Biochemist: Which surface of this Anaerovibrio lipolyticus histidine kinase does the antibody Fv cover?

Structural biologist: A face of strands carrying tyrosines and arginines, edged by acidic loops. All structures and binding effects here come from computation, not measurement.

Biochemist: The target sequence is: MGLFENFKEFLDNNNYNYEVGPSDEDYNRIILTDEIRNVGRIAIYCRLDVEEKYILVDIYNIAKITSPLKRDELLRLINTLNGSTIFGKYIVTEDGDVILRYSMIDPDRLNYDHFMALLGALLTGLKEDHISKFMKLQWA

The starting Fv is: VH: EVQLVESGGGLVQPGGSLRLSCAASGFDFSRGSMHWVRQAPGKGLEWVASISTRSGKTYYADSVKGRFTISADTSKNTAYLQMNSLRAEDTAVYYCARRSGYDDPVLAIAYWGQGTLVTVSS VL: DIQMTQSPSSLSASVGDRVTITCRASQSDLDDLAWYQQKPGKAPKLLIYSASTLQSGVPSRFSGSRSGTDFTLTISSLQPEDFATYYCQQRNSYSITFGEGTKVEIK

Predicted complex (target, then binder):
Amino acid sequence: MGLFENFKEFLDNNNYNYEVGPSDEDYNRIILTDEIRNVGRIAIYCRLDVEEKYILVDIYNIAKITSPLKRDELLRLINTLNGSTIFGKYIVTEDGDVILRYSMIDPDRLNYDHFMALLGALLTGLKEDHISKFMKLQWA
Amino acid sequence: EVQLVESGGGLVQPGGSLRLSCAASGFDFSRGSMHWVRQAPGKGLEWVASISTRSGKTYYADSVKGRFTISADTSKNTAYLQMNSLRAEDTAVYYCARRSGYDDPVLAIAYWGQGTLVTVSS
Amino acid sequence: DIQMTQSPSSLSASVGDRVTITCRASQSDLDDLAWYQQKPGKAPKLLIYSASTLQSGVPSRFSGSRSGTDFTLTISSLQPEDFATYYCQQRNSYSITFGEGTKVEIK
């Protein structure tokens, strides 16, 4: 049973709500959702390598900041937050989306409970601290 | 600024060959996918081929399998479509295209070239 | 492969009208559908991705929505520059499928 099926089986056995997302040339996708007070629904995209070498997790719908006038401040905020975290790093995409990313290599040895606990910890940090800083910049 | 510029179109006889090029700039070419999409005169859009510039894997529409080959040269930031055994139904404007970013899980194609015309006619 | 049924194939409308275009996917629980506008002699332009997210620089009169396997593009008040052909697009793994297009004519 491959990575994609094993991950789905884990989620099913532990009663996580998820959707199967679109696949492309490189990834199968599993999507979980959560909500952030005053921001709304966020999407957690788990990209599962079709060659089964790694899992990439992106947390989307945090903020979208496209103004060139805000770029330097955004990059400084991202660097500051990234320097203060052990796991998970913020990036800004080509389209101005702020995402929180973490990844794992060699998923055949993955403890799925620890994987999901790390996700929970990252979401807690986002909700309780980081989101307000991004919202301030987005609407400034 | 992302730019995609196609070249290599022209008139060719049935059974002939052409090679299309897509010169890319304004993004990290080595971390993404490139697509060829064609549009026959007066018709809709048809996906032709894709290449992952990360893994090198290639994919084709059934209508072109065995006749067309997509490739990429990351040292030149260029994708190619080698078209062999051309048929009249391959007559189309050929676009190269790219989704918005290699990190983005959304698969929408945000960047398109202006297209190059291929005419297959006796 | 996902089969896409786009309707109508063409429509005529007046400036200021509300215009609705529908794509039905044969199988999809996903919000992964995109909408494109294409004017004659030009490359397609992305309008909407993830079913309802407006691409940067696209006027707010464009919106997308989903109900089950039916996806809808809406132009709330048609403008003269909106005369174009519109395509939906979805993926199944590596395979990309476009709808057959809807030609919007200003009358």

Numbering is sequential along each chain. Binder residues carry HC or LC, for heavy or light chain, and all others are the target's. What about LC serine 93 to alanine, in CDR-L3?

Structural biologist: The serine only grazes Ser23 and Asp24. The mutation is predicted to be damaging, so the starting design remains the current lead. No reliable pose emerges, which such faint contacts don't explain.

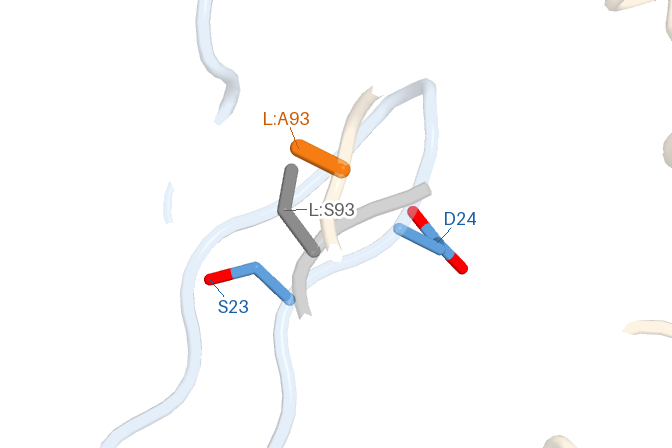
LC serine 93 to alanine near Ser23 and Asp24, with the old side chain gray, the new one orange and target residues blue. These views use one predicted model apiece and draw its polar contacts as dashes; a bond that most other predictions lack is treated as absent in the text.

Biochemist: HC aspartate 103 to glutamate, in CDR-H3?

Structural biologist: The aspartate pairs with Arg101, and its backbone hydrogen-bonds to Tyr60. Glutamate is predicted to be tolerated, leaving the lead unchanged. It adds a salt bridge to Arg47 but approaches Asp58, so attraction and repulsion may cancel.

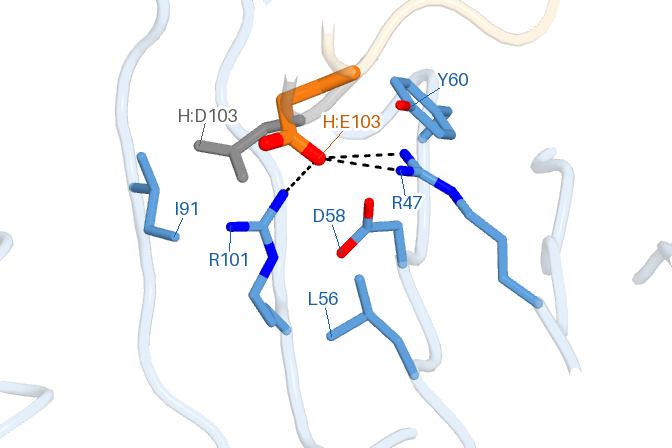
HC aspartate 103 to glutamate, with Arg47, Asp58, Tyr60 and Arg101.

Biochemist: HC serine 33 and HC histidine 35, both to phenylalanine?

Structural biologist: Both CDR-H1 residues brush Glu25, and the serine also Asp26. The pair is predicted to be severely damaging and is dropped. The pose becomes uncertain; perhaps the rings crowd this acidic loop.

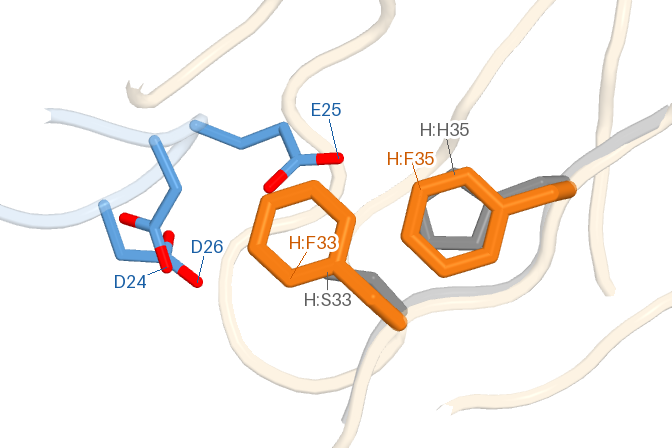
HC serine 33 and HC histidine 35 to phenylalanine, laid onto the earlier pose near Asp24, Glu25 and Asp26.

Biochemist: HC aspartate 104 to serine, with LC leucine 30 to tyrosine?

Structural biologist: The aspartate scarcely reaches Tyr60, and the CDR-L1 leucine skims Val20 and Gly21. This variant is predicted to be advantageous and becomes the current lead. The serine meets Thr93, while the tyrosine lies against Gly21, Pro22 and Ile31. Broader packing or less negative charge could be responsible.

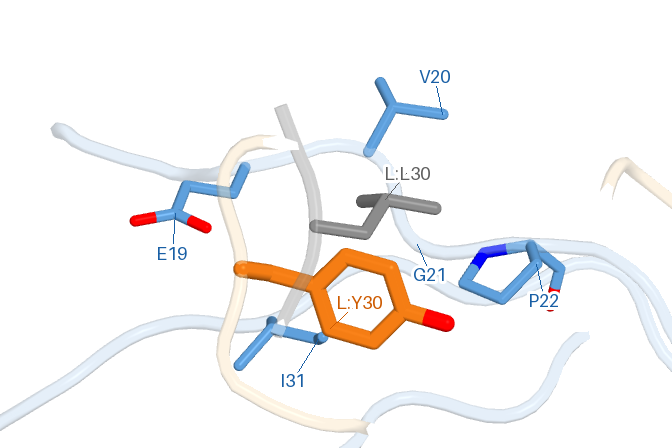
LC leucine 30 to tyrosine, with Gly21, Pro22 and Ile31.

Biochemist: HC arginine 99 to lysine, HC valine 106 to alanine and LC tyrosine 49 to leucine?

Structural biologist: In CDR-H3, the arginine pairs with Asp24 and the valine rests on Tyr60. The framework tyrosine hydrogen-bonds to Lys64 and Asp97. Together the mutations are predicted to be damaging, and none is kept. Those interactions largely vanish, though the blame can't be apportioned.

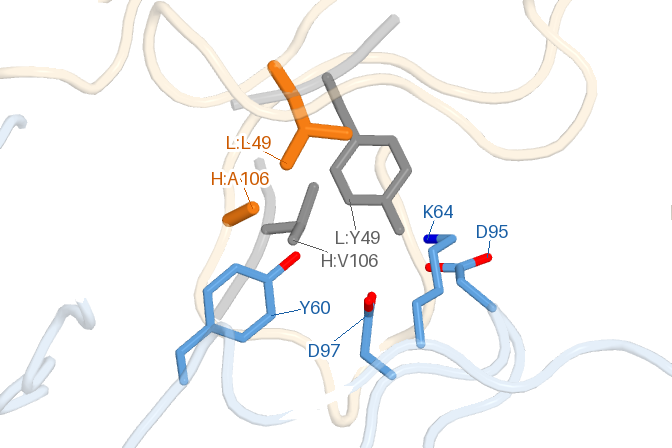
LC tyrosine 49 to leucine and HC valine 106 to alanine, with Tyr60, Lys64 and Asp97.

Biochemist: HC serine 33 to threonine?

Structural biologist: In the current lead, this serine hydrogen-bonds to Glu25. Threonine is predicted to be damaging, so serine stays. It makes no lasting contact, and HC Ser50 also loses Glu25, suggesting little room for even an extra methyl.

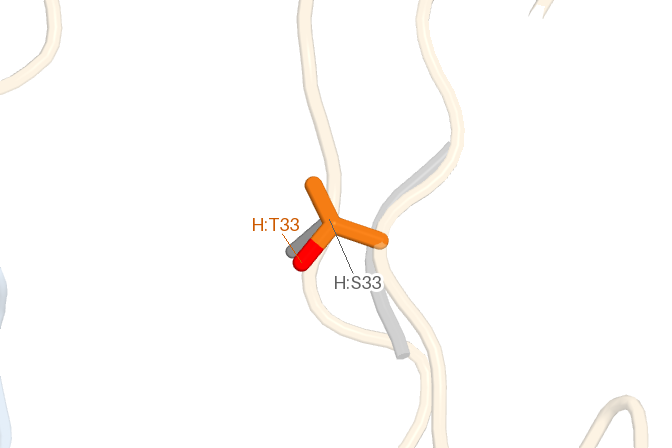
HC serine 33 to threonine, with the old binder laid onto the new pose and no target residue near enough to draw.

Biochemist: LC glutamine 55 to lysine, in CDR-L2?

Structural biologist: Glutamine hydrogen-bonds to Asp95. Lysine is predicted to be advantageous and joins the lead. It forms a salt bridge with Asp95, which apparently outweighs lost links from HC Arg98 to Glu94 and HC Ser100 to Asp95.

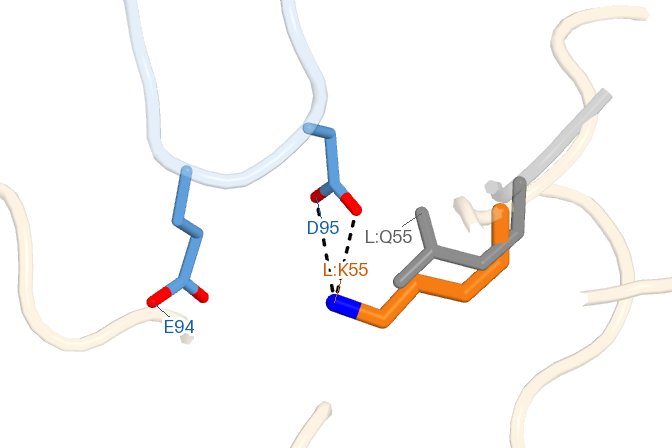
LC glutamine 55 to lysine, with Glu94 and Asp95.

Biochemist: HC serine 104 back to aspartate, and LC tyrosine 30 back to leucine?

Structural biologist: Here the serine just grazes Arg47 and Arg101, and the tyrosine covers Pro22. Reverting is predicted to be damaging, so the lead stands. Leucine shifts to Glu19 and Gly21, and aspartate touches little. Losing Pro22 may matter, but again both positions change together.

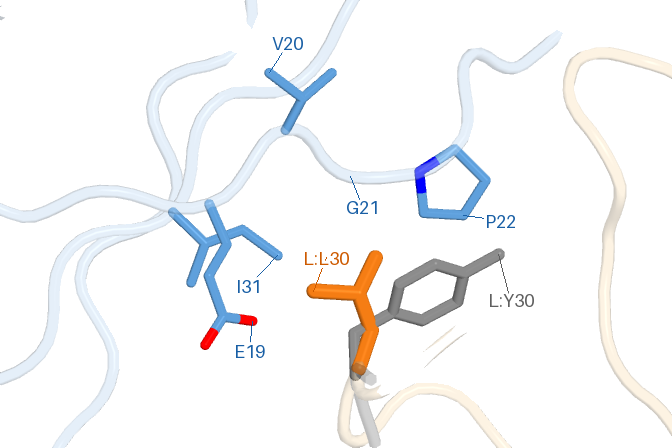
LC tyrosine 30 to leucine, with Glu19, Gly21 and Pro22.

Biochemist: HC proline 105 to aspartate, in CDR-H3?

Structural biologist: Proline nestles against Tyr45, Asp58 and Tyr60, with a backbone hydrogen bond to Arg29. The prediction is that aspartate is damaging, and proline stays. Salt bridges form with Arg29 and Arg47, but Tyr45 packing goes, as do LC Tyr49's bonds to Lys64 and Asp97. Proline's shape and rigidity probably matter more than charge pairing.

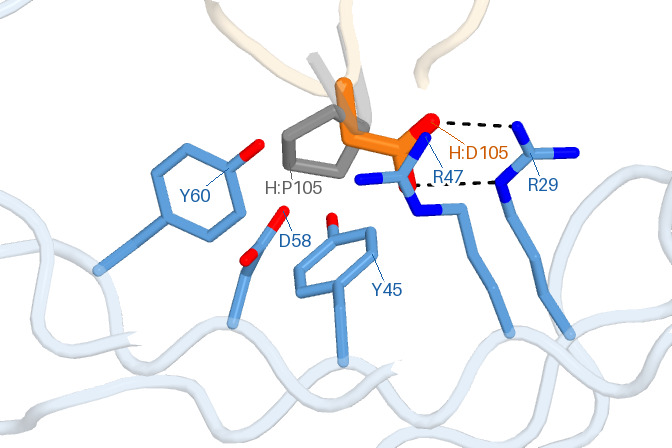
HC proline 105 to aspartate, with Arg29, Tyr45, Arg47 and Tyr60.

Biochemist: LC arginine 91 to tyrosine, in CDR-L3?

Structural biologist: The arginine has a salt bridge with Glu25. Tyrosine is predicted to be advantageous and is carried forward. Its ring lies on Pro22 and Asp24, and LC Tyr94 gains a backbone hydrogen bond with Ser23. A close fit seems worth more here than the charge.

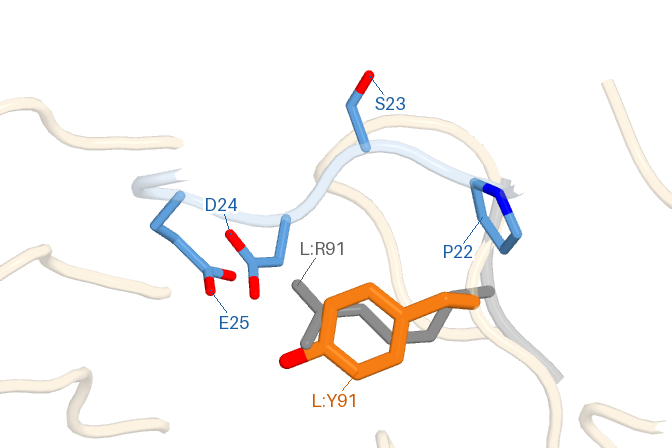
LC arginine 91 to tyrosine, with Pro22, Ser23, Asp24 and Glu25.

Biochemist: HC serine 55 to threonine, LC aspartate 29 to tyrosine and LC threonine 53 to serine?

Structural biologist: The CDR-H2 serine skims Glu25, Asp26 and Glu51, the aspartate skims Glu19, and the threonine leans on Lys64. The trio is predicted to be advantageous, making a new lead. HC Thr55 settles against Glu51, LC Tyr29 grazes Val20, LC Ser53 has no stable contact, and LC Lys55 gains a salt bridge to Glu94. No single mutation can take the credit.

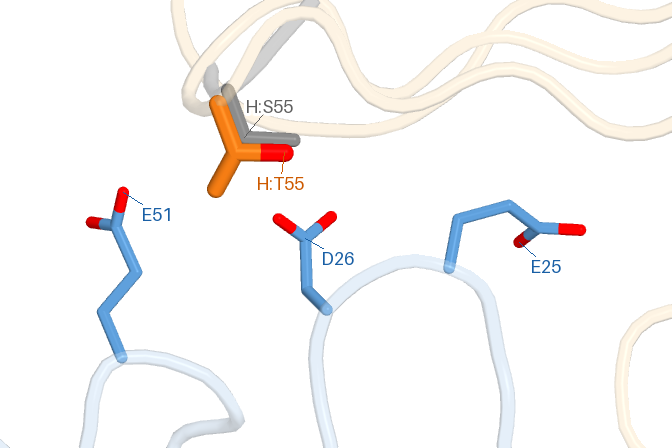
HC serine 55 to threonine, with Glu25, Asp26 and Glu51.

Biochemist: LC serine 50 to methionine, in CDR-L2?

Structural biologist: The serine makes no consistent contact. Methionine is predicted to be tolerated, with no clear gain, and isn't adopted. It reaches Tyr45 and Tyr60, but ordering a flexible side chain may offset that packing.

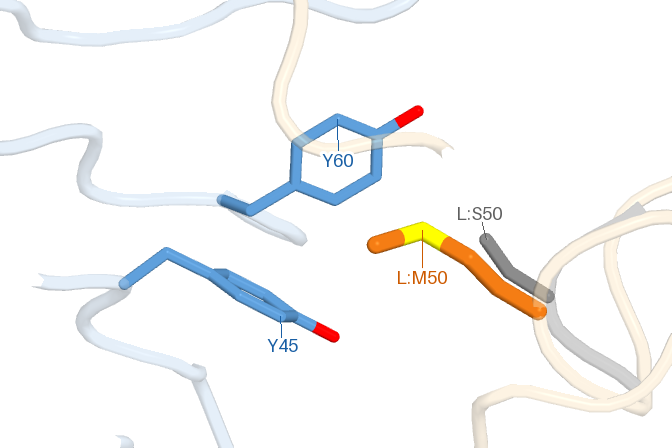
LC serine 50 to methionine, with Tyr45 and Tyr60.

Biochemist: HC proline 105 to tryptophan, with LC tyrosine 29 to asparagine?

Structural biologist: Proline still sits on Tyr45, Asp58 and Tyr60, and the tyrosine hardly touches Val20. This variant is predicted to be strongly damaging and is discarded. Tryptophan spreads over Arg29, Ile31, Tyr45, Arg47 and Tyr60, yet HC Val106 loses Tyr60 and other packing slips. Its bulk may displace neighbours, though the asparagine, barely in contact, could contribute.

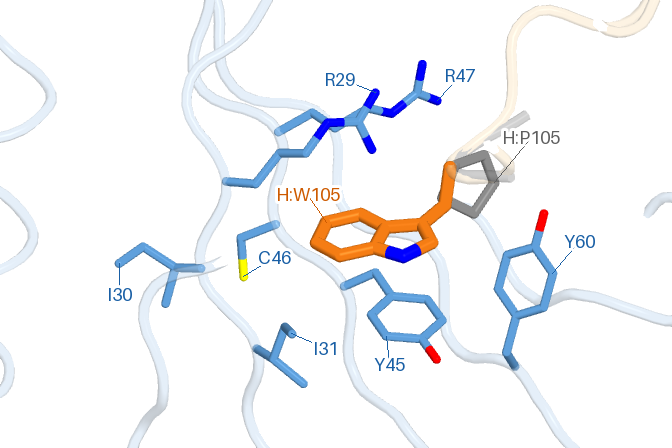
HC proline 105 to tryptophan, with Arg29, Ile31, Tyr45, Arg47 and Tyr60.

Biochemist: HC serine 50 to arginine, in CDR-H2?

Structural biologist: The serine sits against Glu25. Arginine is predicted to be highly damaging, so the lead holds. It does pair with Glu25, but LC Tyr91 loses its packing there and HC Pro105 its bond to Arg29. The site is probably too tight.

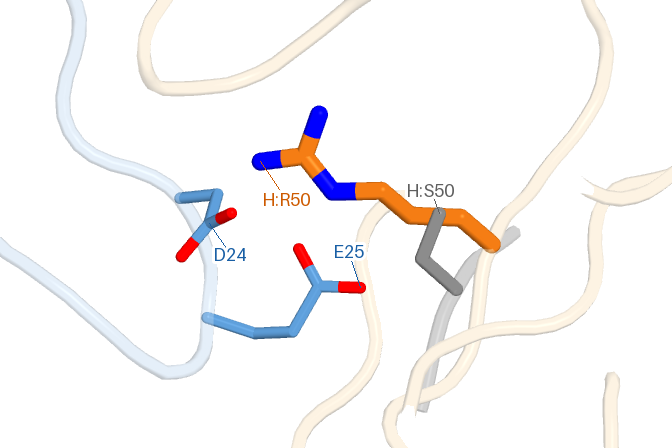
HC serine 50 to arginine, with Asp24 and Glu25.

Biochemist: HC arginine 99 to lysine, with HC valine 106 to phenylalanine?

Structural biologist: The arginine now bridges Asp24 and Glu25, close to the like-charged Arg29, and valine touches Tyr60. The pair is predicted to be tolerated, without displacing the lead. Lysine keeps both salt bridges. Phenylalanine adds Tyr45 while HC Pro105 loses Tyr60, plausibly an even trade.

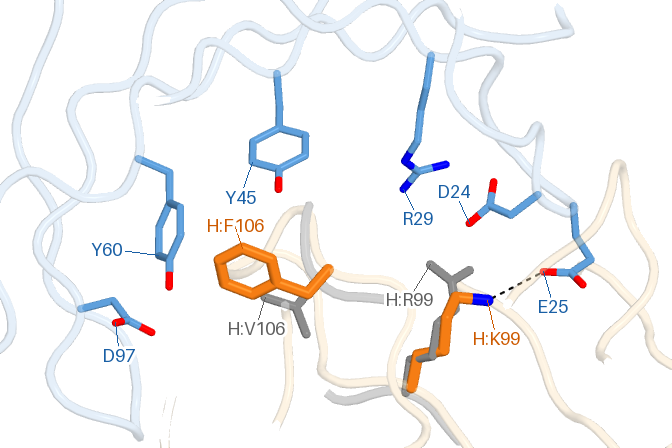
HC arginine 99 to lysine and HC valine 106 to phenylalanine, with Asp24, Glu25, Tyr45 and Tyr60.

Biochemist: HC aspartate 103 to arginine, with LC tyrosine 49 to phenylalanine?

Structural biologist: The aspartate pairs with Arg47 and Arg101. The tyrosine lies on Asp95 and Asp97, hydrogen-bonding to Lys64 and Asp97. The combination is predicted to be damaging and is set aside. Arginine loses both salt bridges, and phenylalanine, lacking the hydroxyl, keeps only Asp95. Either loss could explain it.

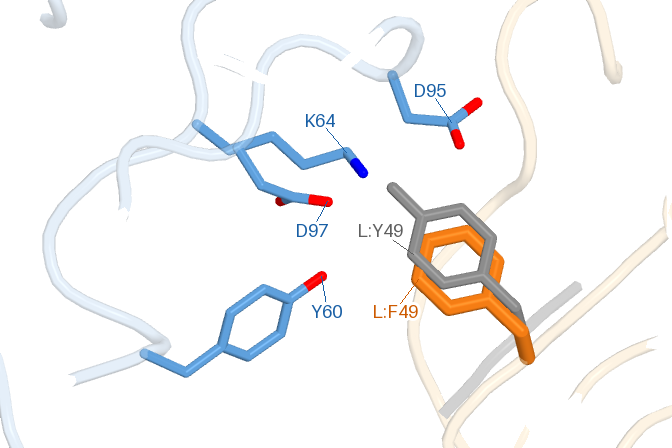
LC tyrosine 49 to phenylalanine, with Lys64, Asp95 and Asp97.

Biochemist: Which design comes out best?

Structural biologist: The one with HC Thr55 and Ser104, plus LC Tyr29, Tyr30, Ser53, Lys55 and Tyr91. It is predicted to bind far better than the start, with a confidently modelled interface. Its sequence is: VH: EVQLVESGGGLVQPGGSLRLSCAASGFDFSRGSMHWVRQAPGKGLEWVASISTRTGKTYYADSVKGRFTISADTSKNTAYLQMNSLRAEDTAVYYCARRSGYDSPVLAIAYWGQGTLVTVSS VL: DIQMTQSPSSLSASVGDRVTITCRASQSYYDDLAWYQQKPGKAPKLLIYSASSLKSGVPSRFSGSRSGTDFTLTISSLQPEDFATYYCQQYNSYSITFGEGTKVEIK

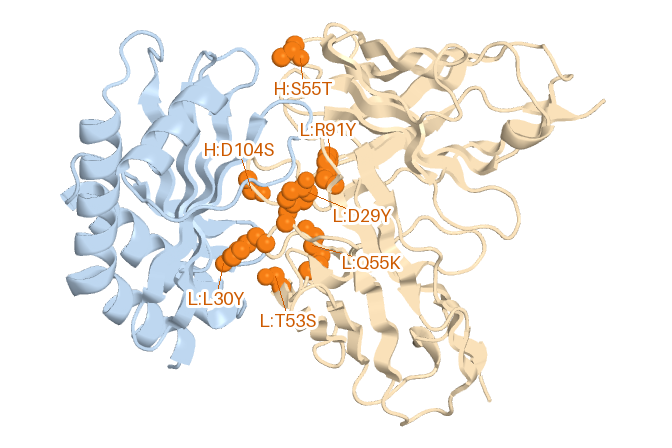
The final complex, with the target pale blue, the binder pale orange and side chains differing from the start as orange spheres.

Biochemist: So what does this target want?

Structural biologist: Around Glu25, the predictions favor small serines at HC 33 and 50, a positive side chain at HC 99, and tyrosine at LC 91. Over the strands, they favor proline at HC 105, a hydrophobic HC 106 on Tyr60, and an acid at HC 103 facing Arg47 and Arg101. Near Glu94 to Asp97, they favor lysine at LC 55 and tyrosine at LC 49. HC Arg54, never varied, pairs with Asp26, Asp49 and Glu51, while LC Tyr30 and HC Ser104 are supported only as a pair.

They disfavor enlarging the serines around Glu25, replacing the proline, and adding salt bridges at the expense of fit.